The target is a BLUF domain-containing protein from Planctomycetia.

Target sequence: MYQRILYTSRATNQISLRNVYDIIHTAHSHNNTLGITGALLFMDGYFIQMLEGLPIAVQTRFARIQRDRRHYDINVRIDEQTTSLAFPLEFMALRAGAEIDPDVLREHRYEPGLPADRYDGEQIKSFMMSCFAEPVLA

Starting nanobody, numbered sequentially along the chain: QVKLEESGGGLVQAGGSLRLSCAASGRTFSIDEMGWFRQTPGKERELVAAISMFDGRTHYADSVKGRFTISRDNAKSTVYLQMNSLKPEDTAVYYCAAKDILTGETYWGPGTQVTVSS

Structure prediction before any mutation:
Amino acid sequence: MYQRILYTSRATNQISLRNVYDIIHTAHSHNNTLGITGALLFMDGYFIQMLEGLPIAVQTRFARIQRDRRHYDINVRIDEQTTSLAFPLEFMALRAGAEIDPDVLREHRYEPGLPADRYDGEQIKSFMMSCFAEPVLA
Amino acid sequence: QVKLEESGGGLVQAGGSLRLSCAASGRTFSIDEMGWFRQTPGKERELVAAISMFDGRTHYADSVKGRFTISRDNAKSTVYLQMNSLKPEDTAVYYCAAKDILTGETYWGPGTQVTVSS
Repeated sequence: MYQRILYTSRATNQISLRNVYDIIHTAHSHNNTLGITGALLFMDGYFIQMLEGLPIAVQTRFARIQRDRRHYDINVRIDEQTTSLAFPLEFMALRAGAEIDPDVLREHRYEPGLPADRYDGEQIKSFMMSCFAEPVLA
Repeated sequence: QVKLEESGGGLVQAGGSLRLSCAASGRTFSIDEMGWFRQTPGKERELVAAISMFDGRTHYADSVKGRFTISRDNAKSTVYLQMNSLKPEDTAVYYCAAKDILTGETYWGPGTQVTVSS
């Protein structure tokens, strides 16, 4: 039985895409040893992240994420138990808005920040999975 | 700013193997995916294989699954394409490509010819 947390948040205005890449690259090595999988989108100044793994590991990682001063307005959109992983082979896949297929954005009627009054958690999960369905080069 | 150089192409008999290499140089820190395309005269380039330089996730075209393997060496900023059980229809110019996460730009190598004789 795994736990899945999906959240959105706002990046501080000092965060650049290079900073995000460096942060996630470092966290990726730590996630590998903890058995945490998932994906991160950085788009329009927002983070959208899914974390999956054993409940203790996911809760510990999310507590650290909540204390990170490089983002704010953290909004949990999914918090559930699951027997299946959406990103079973990725210790944290990463994509930026420039790498997302415009057809995926249009199909999902993407709006920056995925406002809670227009998107439920399952819609965001579906959007994230579509964003990673094909390689960036495709 | 990013330069790609392919090597390992050539002539091989059907059923044989080749290993392509692509070395990236320059400002490579933001290259998040590299891969191989191939092109025959009069046709569009097609994606053959891709690998995330970030987490190692791979993707293959259906026509090469089980025969080709893409791999990476992040310390050398290099990707490899091991091509086994080659068929005449694999004959093409193979291009290395790299995607920059910061700009969204795709860089291309000059290409290397692979010819598979029957």

All structures and binding effects described here were computed, not measured.

## Step 1: F29→Y and T106→L

In the starting design, the first reference, F29 in CDR1 lay against target R18, and T106 in CDR3 grazed target L137. With F29→Y and T106→L, the nanobody was predicted to bind worse. No reliable pose emerged, and neither substitution could be singled out.

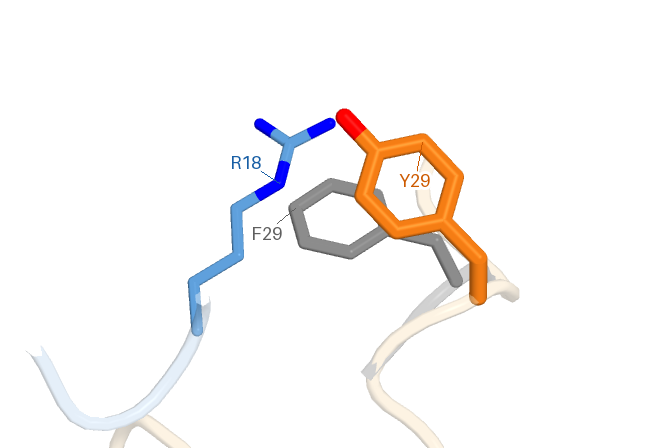
F29→Y near target R18, overlaid on the reference pose, with the old side chain gray, the new one orange and target residues blue. These views use one predicted model apiece and draw its polar contacts as dashes; some don't hold up in repeat predictions, and the text doesn't count them.

## Step 2: R57→H and A97→Q

R57 in CDR2 brushed target F132, while A97 in CDR3 rested on target L137. Combining R57→H with A97→Q underperformed in silico. Glutamine may have been too large and polar beside that leucine, but the pose was too uncertain to tell.

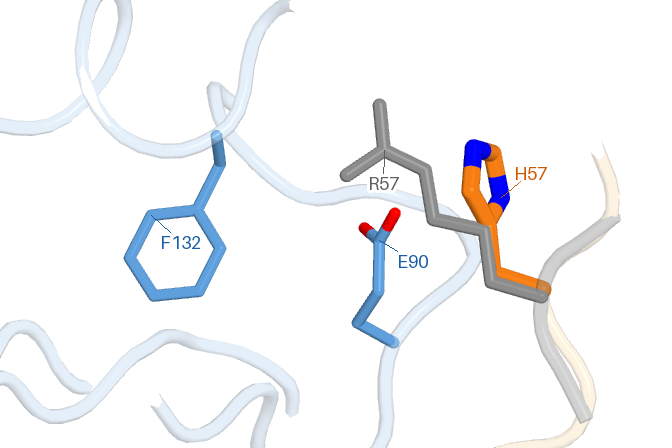
R57→H near target E90 and F132, overlaid on the reference pose.

## Step 3: D32→F and D55→E

D32 in CDR1 sat near the like-charged target E99, and D55 in CDR2 touched target H28. D32→F with D55→E was predicted to bind better and became the reference.

The pose shifted. F32 found no lasting partner, while the longer E55 hydrogen-bonded to target H28 and reached target F91. Relieved repulsion, added reach or both could explain the gain.

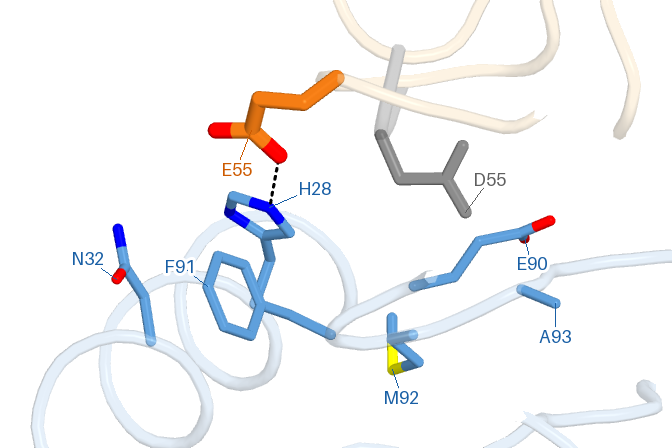
D55→E with target H28, E90, F91 and A93.

## Step 4: F32→N and K99→R

F32 lacked a steady contact, and the binder's K99 in CDR3 lay against target V136 and L137. F32→N plus K99→R was predicted to stabilize the complex greatly, and both were carried forward.

The pose moved again. N32 hydrogen-bonded to target E99, R99 stayed on target V136, and binder F29 and I101 met target Y21. A neutral hydrogen-bond donor plausibly suited the glutamate, although the substitutions were not tested apart.

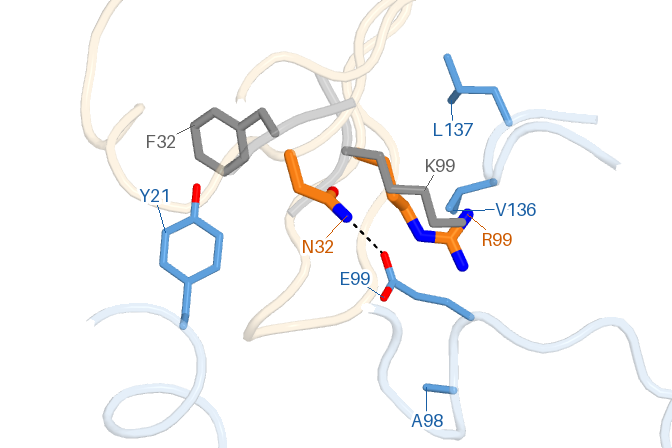
K99→R and F32→N with target Y21, E99, V136 and L137.

## Step 5: L102→V

L102 in CDR3 touched target L17 and R18. The L102→V variant was predicted to bind much more weakly. Valine kept R18 but lost L17, suggesting that the shorter side chain left a useful hydrophobic patch uncovered.

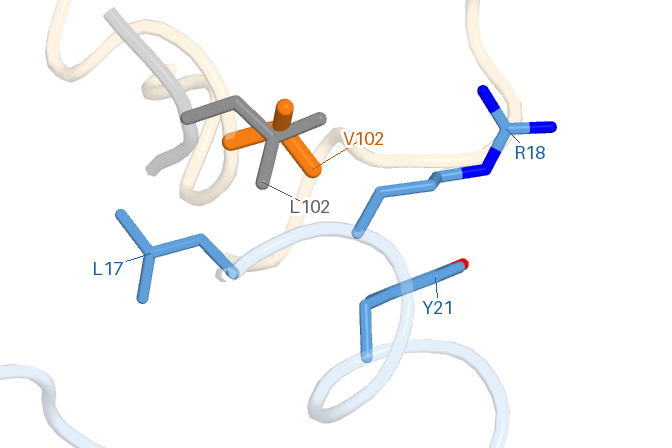
L102→V with target L17, R18 and Y21.

## Step 6: E33→W

E33 in CDR1 ran along target P135, V136 and L137, hydrogen-bonding to the backbone of the latter two. E33→W was predicted to destabilize the complex severely and gave no dependable pose. Tryptophan is bulky and cannot accept hydrogen bonds as a carboxylate does, so it probably forfeited this attachment.

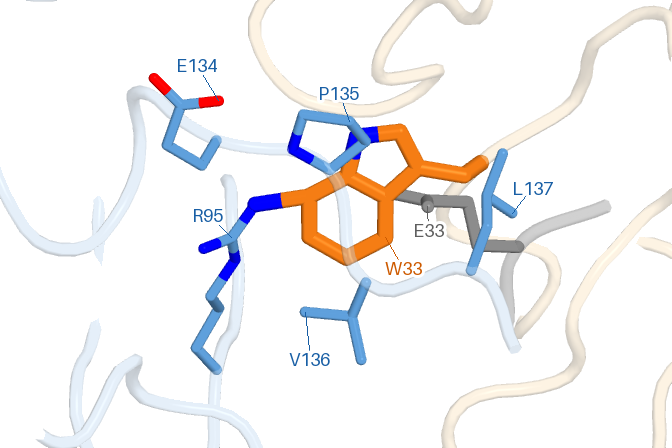
E33→W with target R95, P135, V136 and L137.

## Step 7: E55→H and L102→W

E55 now lay against target E90, F91 and A93, and L102 against target L17 and R18. Together, E55→H and L102→W underperformed badly in silico.

H55 hydrogen-bonded to target E90, and W102 reached target L17, V20, F42 and A96. However, binder I101 lost target Y21, and binder A50 lost target P135. The new rings may have gained contacts at their neighbors' expense.

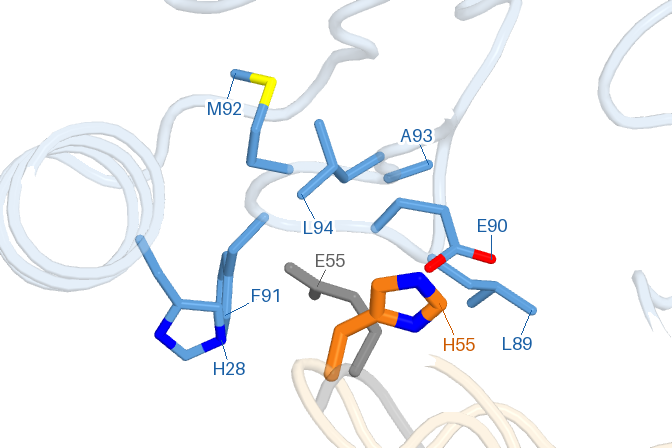
E55→H with target H28, E90, F91 and A93.

## Step 8: I101→F and L102→V

I101 in CDR3 touched target Y21, L94 and E99, while L102 covered target L17 and R18. Pairing I101→F with L102→V was predicted to tighten binding, making this the new reference.

F101 kept the isoleucine's partners and added target L17, R95 and A96, while V102 touched only R18. Since valine alone had hurt in step 5, the gain pointed to phenylalanine, whose ring apparently took over the coverage of L17.

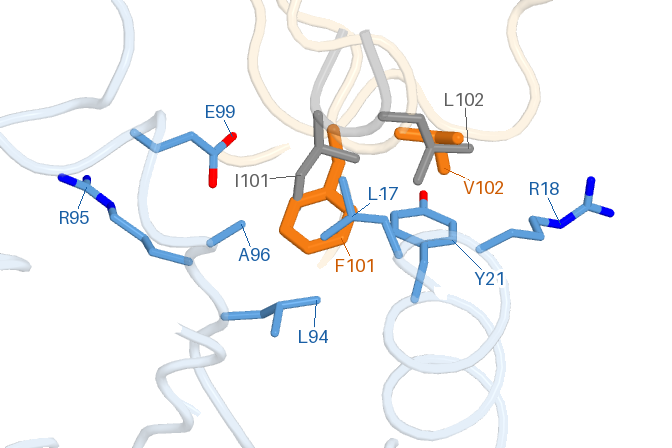
I101→F and L102→V with target L17, R18, Y21, L94, R95, A96 and E99.

## Step 9: E33→D

E33 still touched target P135 and hydrogen-bonded to the backbone of target V136 and L137. Predicted binding was far worse after E33→D. Aspartate retained the bond to V136 but lost both the bond to L137 and the contact with P135. With the charge unchanged, its shorter reach was the likely problem.

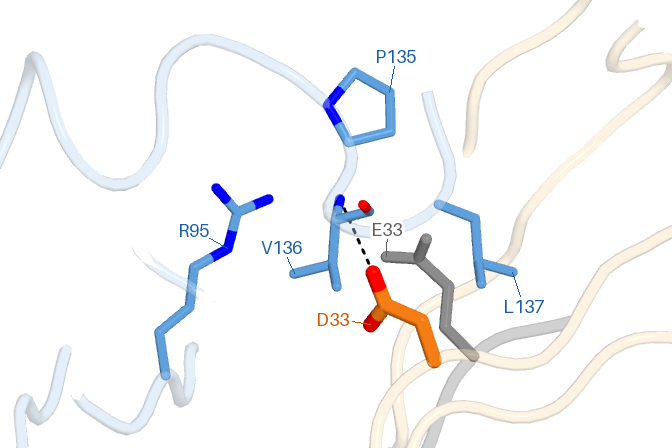
E33→D with target R95, P135, V136 and L137.

## Step 10: E55→L and R99→K

E55 hydrogen-bonded to target H28 and the backbone of target F91, though near the like-charged target E90. Binder R99 touched target V136 and by now formed a salt bridge with target E99. E55→L with R99→K was predicted to destabilize the complex strongly.

No trustworthy pose was found. Leucine cannot make side-chain hydrogen bonds, and lysine offers fewer than arginine, so either could have contributed.

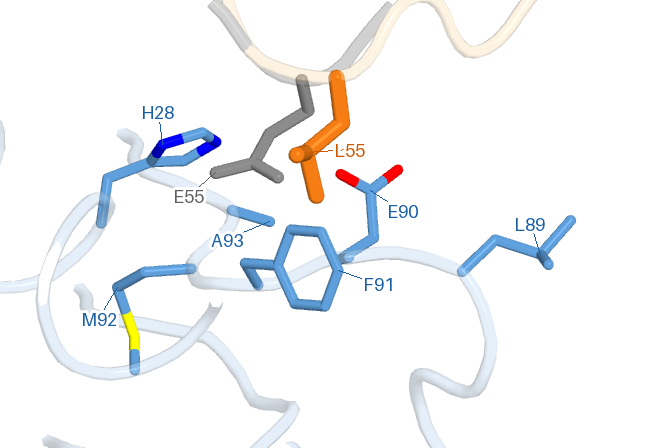
E55→L with target H28, E90, F91 and A93.

## Step 11: R99→D and F101→M

Binder R99 paired with target E99, and F101 spanned target L17, Y21, L94 to A96 and E99. A variant carrying R99→D and F101→M was predicted to bind much worse, and its pose was unresolved. Aspartate would put like charges together, while flexible methionine might cover the patch less well than a flat ring.

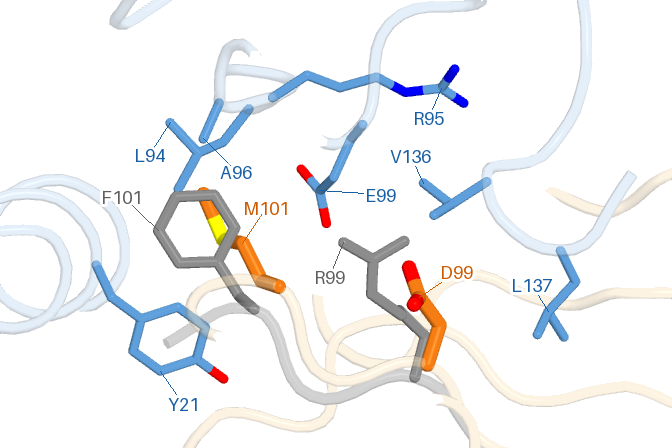
F101→M and R99→D near target Y21, L94, E99 and V136, overlaid on the reference pose.

## Step 12: R99→Y

Binder R99, lying against target V136 and salt-bridged to target E99, was next changed alone. R99→Y greatly underperformed the reference in silico, with no convincing pose. Losing the positive charge beside the glutamate was a likely cause, though the ring may also have fitted poorly.

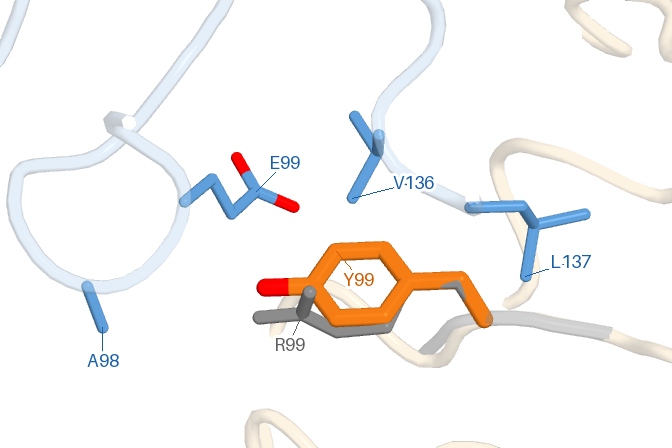
R99→Y near target A98, E99, V136 and L137, overlaid on the reference pose.

## Step 13: F29→L and S30→N

In CDR1, F29 touched target R18 and hydrogen-bonded through its backbone to target Y21, which S30 also contacted. F29→L with S30→N was predicted to weaken binding sharply.

The L29 backbone and N30 both hydrogen-bonded to R18, but binder F54, E55 and F101 lost target H28, E90 and L94, respectively. The local bonds may have come at a cost to packing elsewhere.

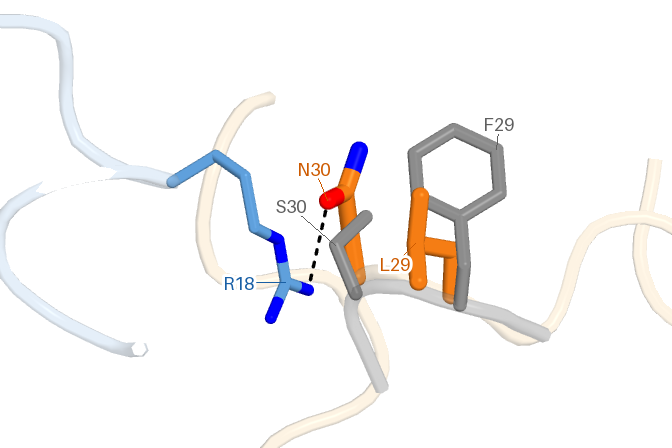
F29→L and S30→N with target R18, the old binder overlaid on the new pose.

## Step 14: N32→K

Binder N32 hydrogen-bonded to target E99. With N32→K, the design was predicted to bind worse. Lysine formed a salt bridge with E99, touched target Y21 and bonded to the backbone of target L94, but it also approached the positive target R95. That repulsion may have outweighed the gains.

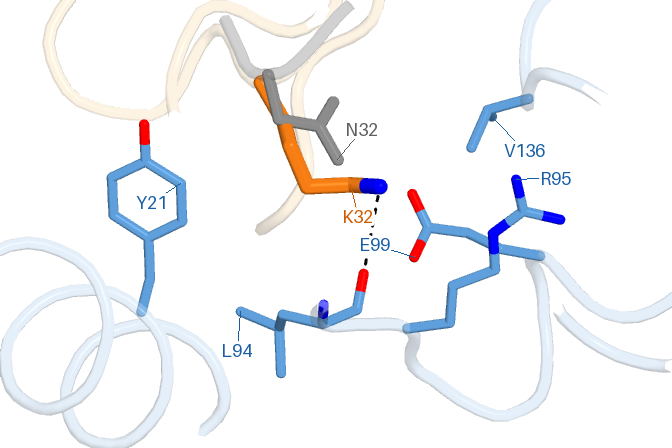
N32→K with target Y21, L94, R95 and E99.

## Step 15: F29→L

F29 rested on target R18, with its backbone bonded to target Y21. On its own, F29→L outperformed the reference in silico and replaced it.

L29 only skimmed those residues, but binder S30 gained a hydrogen bond to R18 and F101 reached target V20. The smaller side chain perhaps let its neighbors settle. This result also implicated S30→N in the loss at step 13.

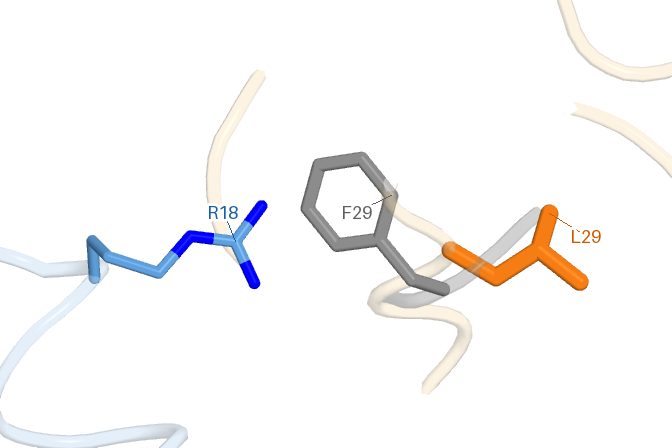
F29→L with target R18.

## Step 16: T106→N

T106 made only glancing contact with target L137. T106→N was predicted to bind far more weakly and was discarded. Asparagine grazed L137 just as threonine had, while binder F54 lost target L94 and E55 rearranged its contacts. These distant changes did not clearly explain so large a loss.

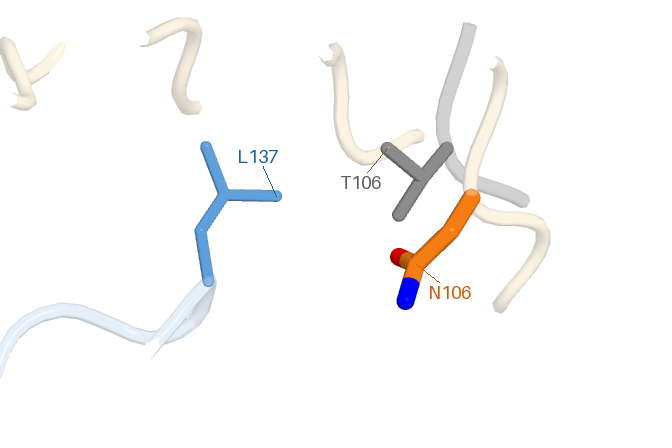
T106→N with target L137.

## The final design

The best design came from step 15 and was predicted to bind far better than the start, with a confidently modelled interface. It carried F29→L, D32→N, D55→E, K99→R, I101→F and L102→V.

Final sequence: QVKLEESGGGLVQAGGSLRLSCAASGRTLSINEMGWFRQTPGKERELVAAISMFEGRTHYADSVKGRFTISRDNAKSTVYLQMNSLKPEDTAVYYCAARDFVTGETYWGPGTQVTVSS

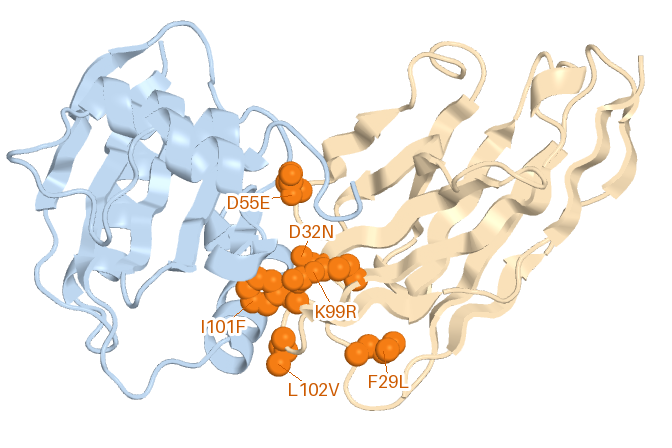
The final complex, with the target pale blue, the binder pale orange and side chains that differ from the start as orange spheres.

## What this target wants

The predictions favored covering the target's L17, V20, Y21 and L94 with nonpolar side chains. Phenylalanine at binder position 101 spanned them, supported by F54 on target Y21, I24 and L94. Valine at 102 was acceptable alongside F101 but not I101. Near target R18, the models preferred leucine at 29 with serine at 30.

Along the target's tail, they favored glutamate at 33, long enough to bond to the backbone of V136 and L137, with binder F37 and A97 against L137. Around target E99, they favored arginine at binder position 99 and neutral asparagine at 32. Glutamate at 55 lay along target L89, E90 and A93, though it was never tested alone, and framework R72 formed a salt bridge with E90.

The predictions argued against shortening or enlarging binder E33, removing the positive charge at 99, placing lysine at 32 near target R95, and putting asparagine at 30 or 106.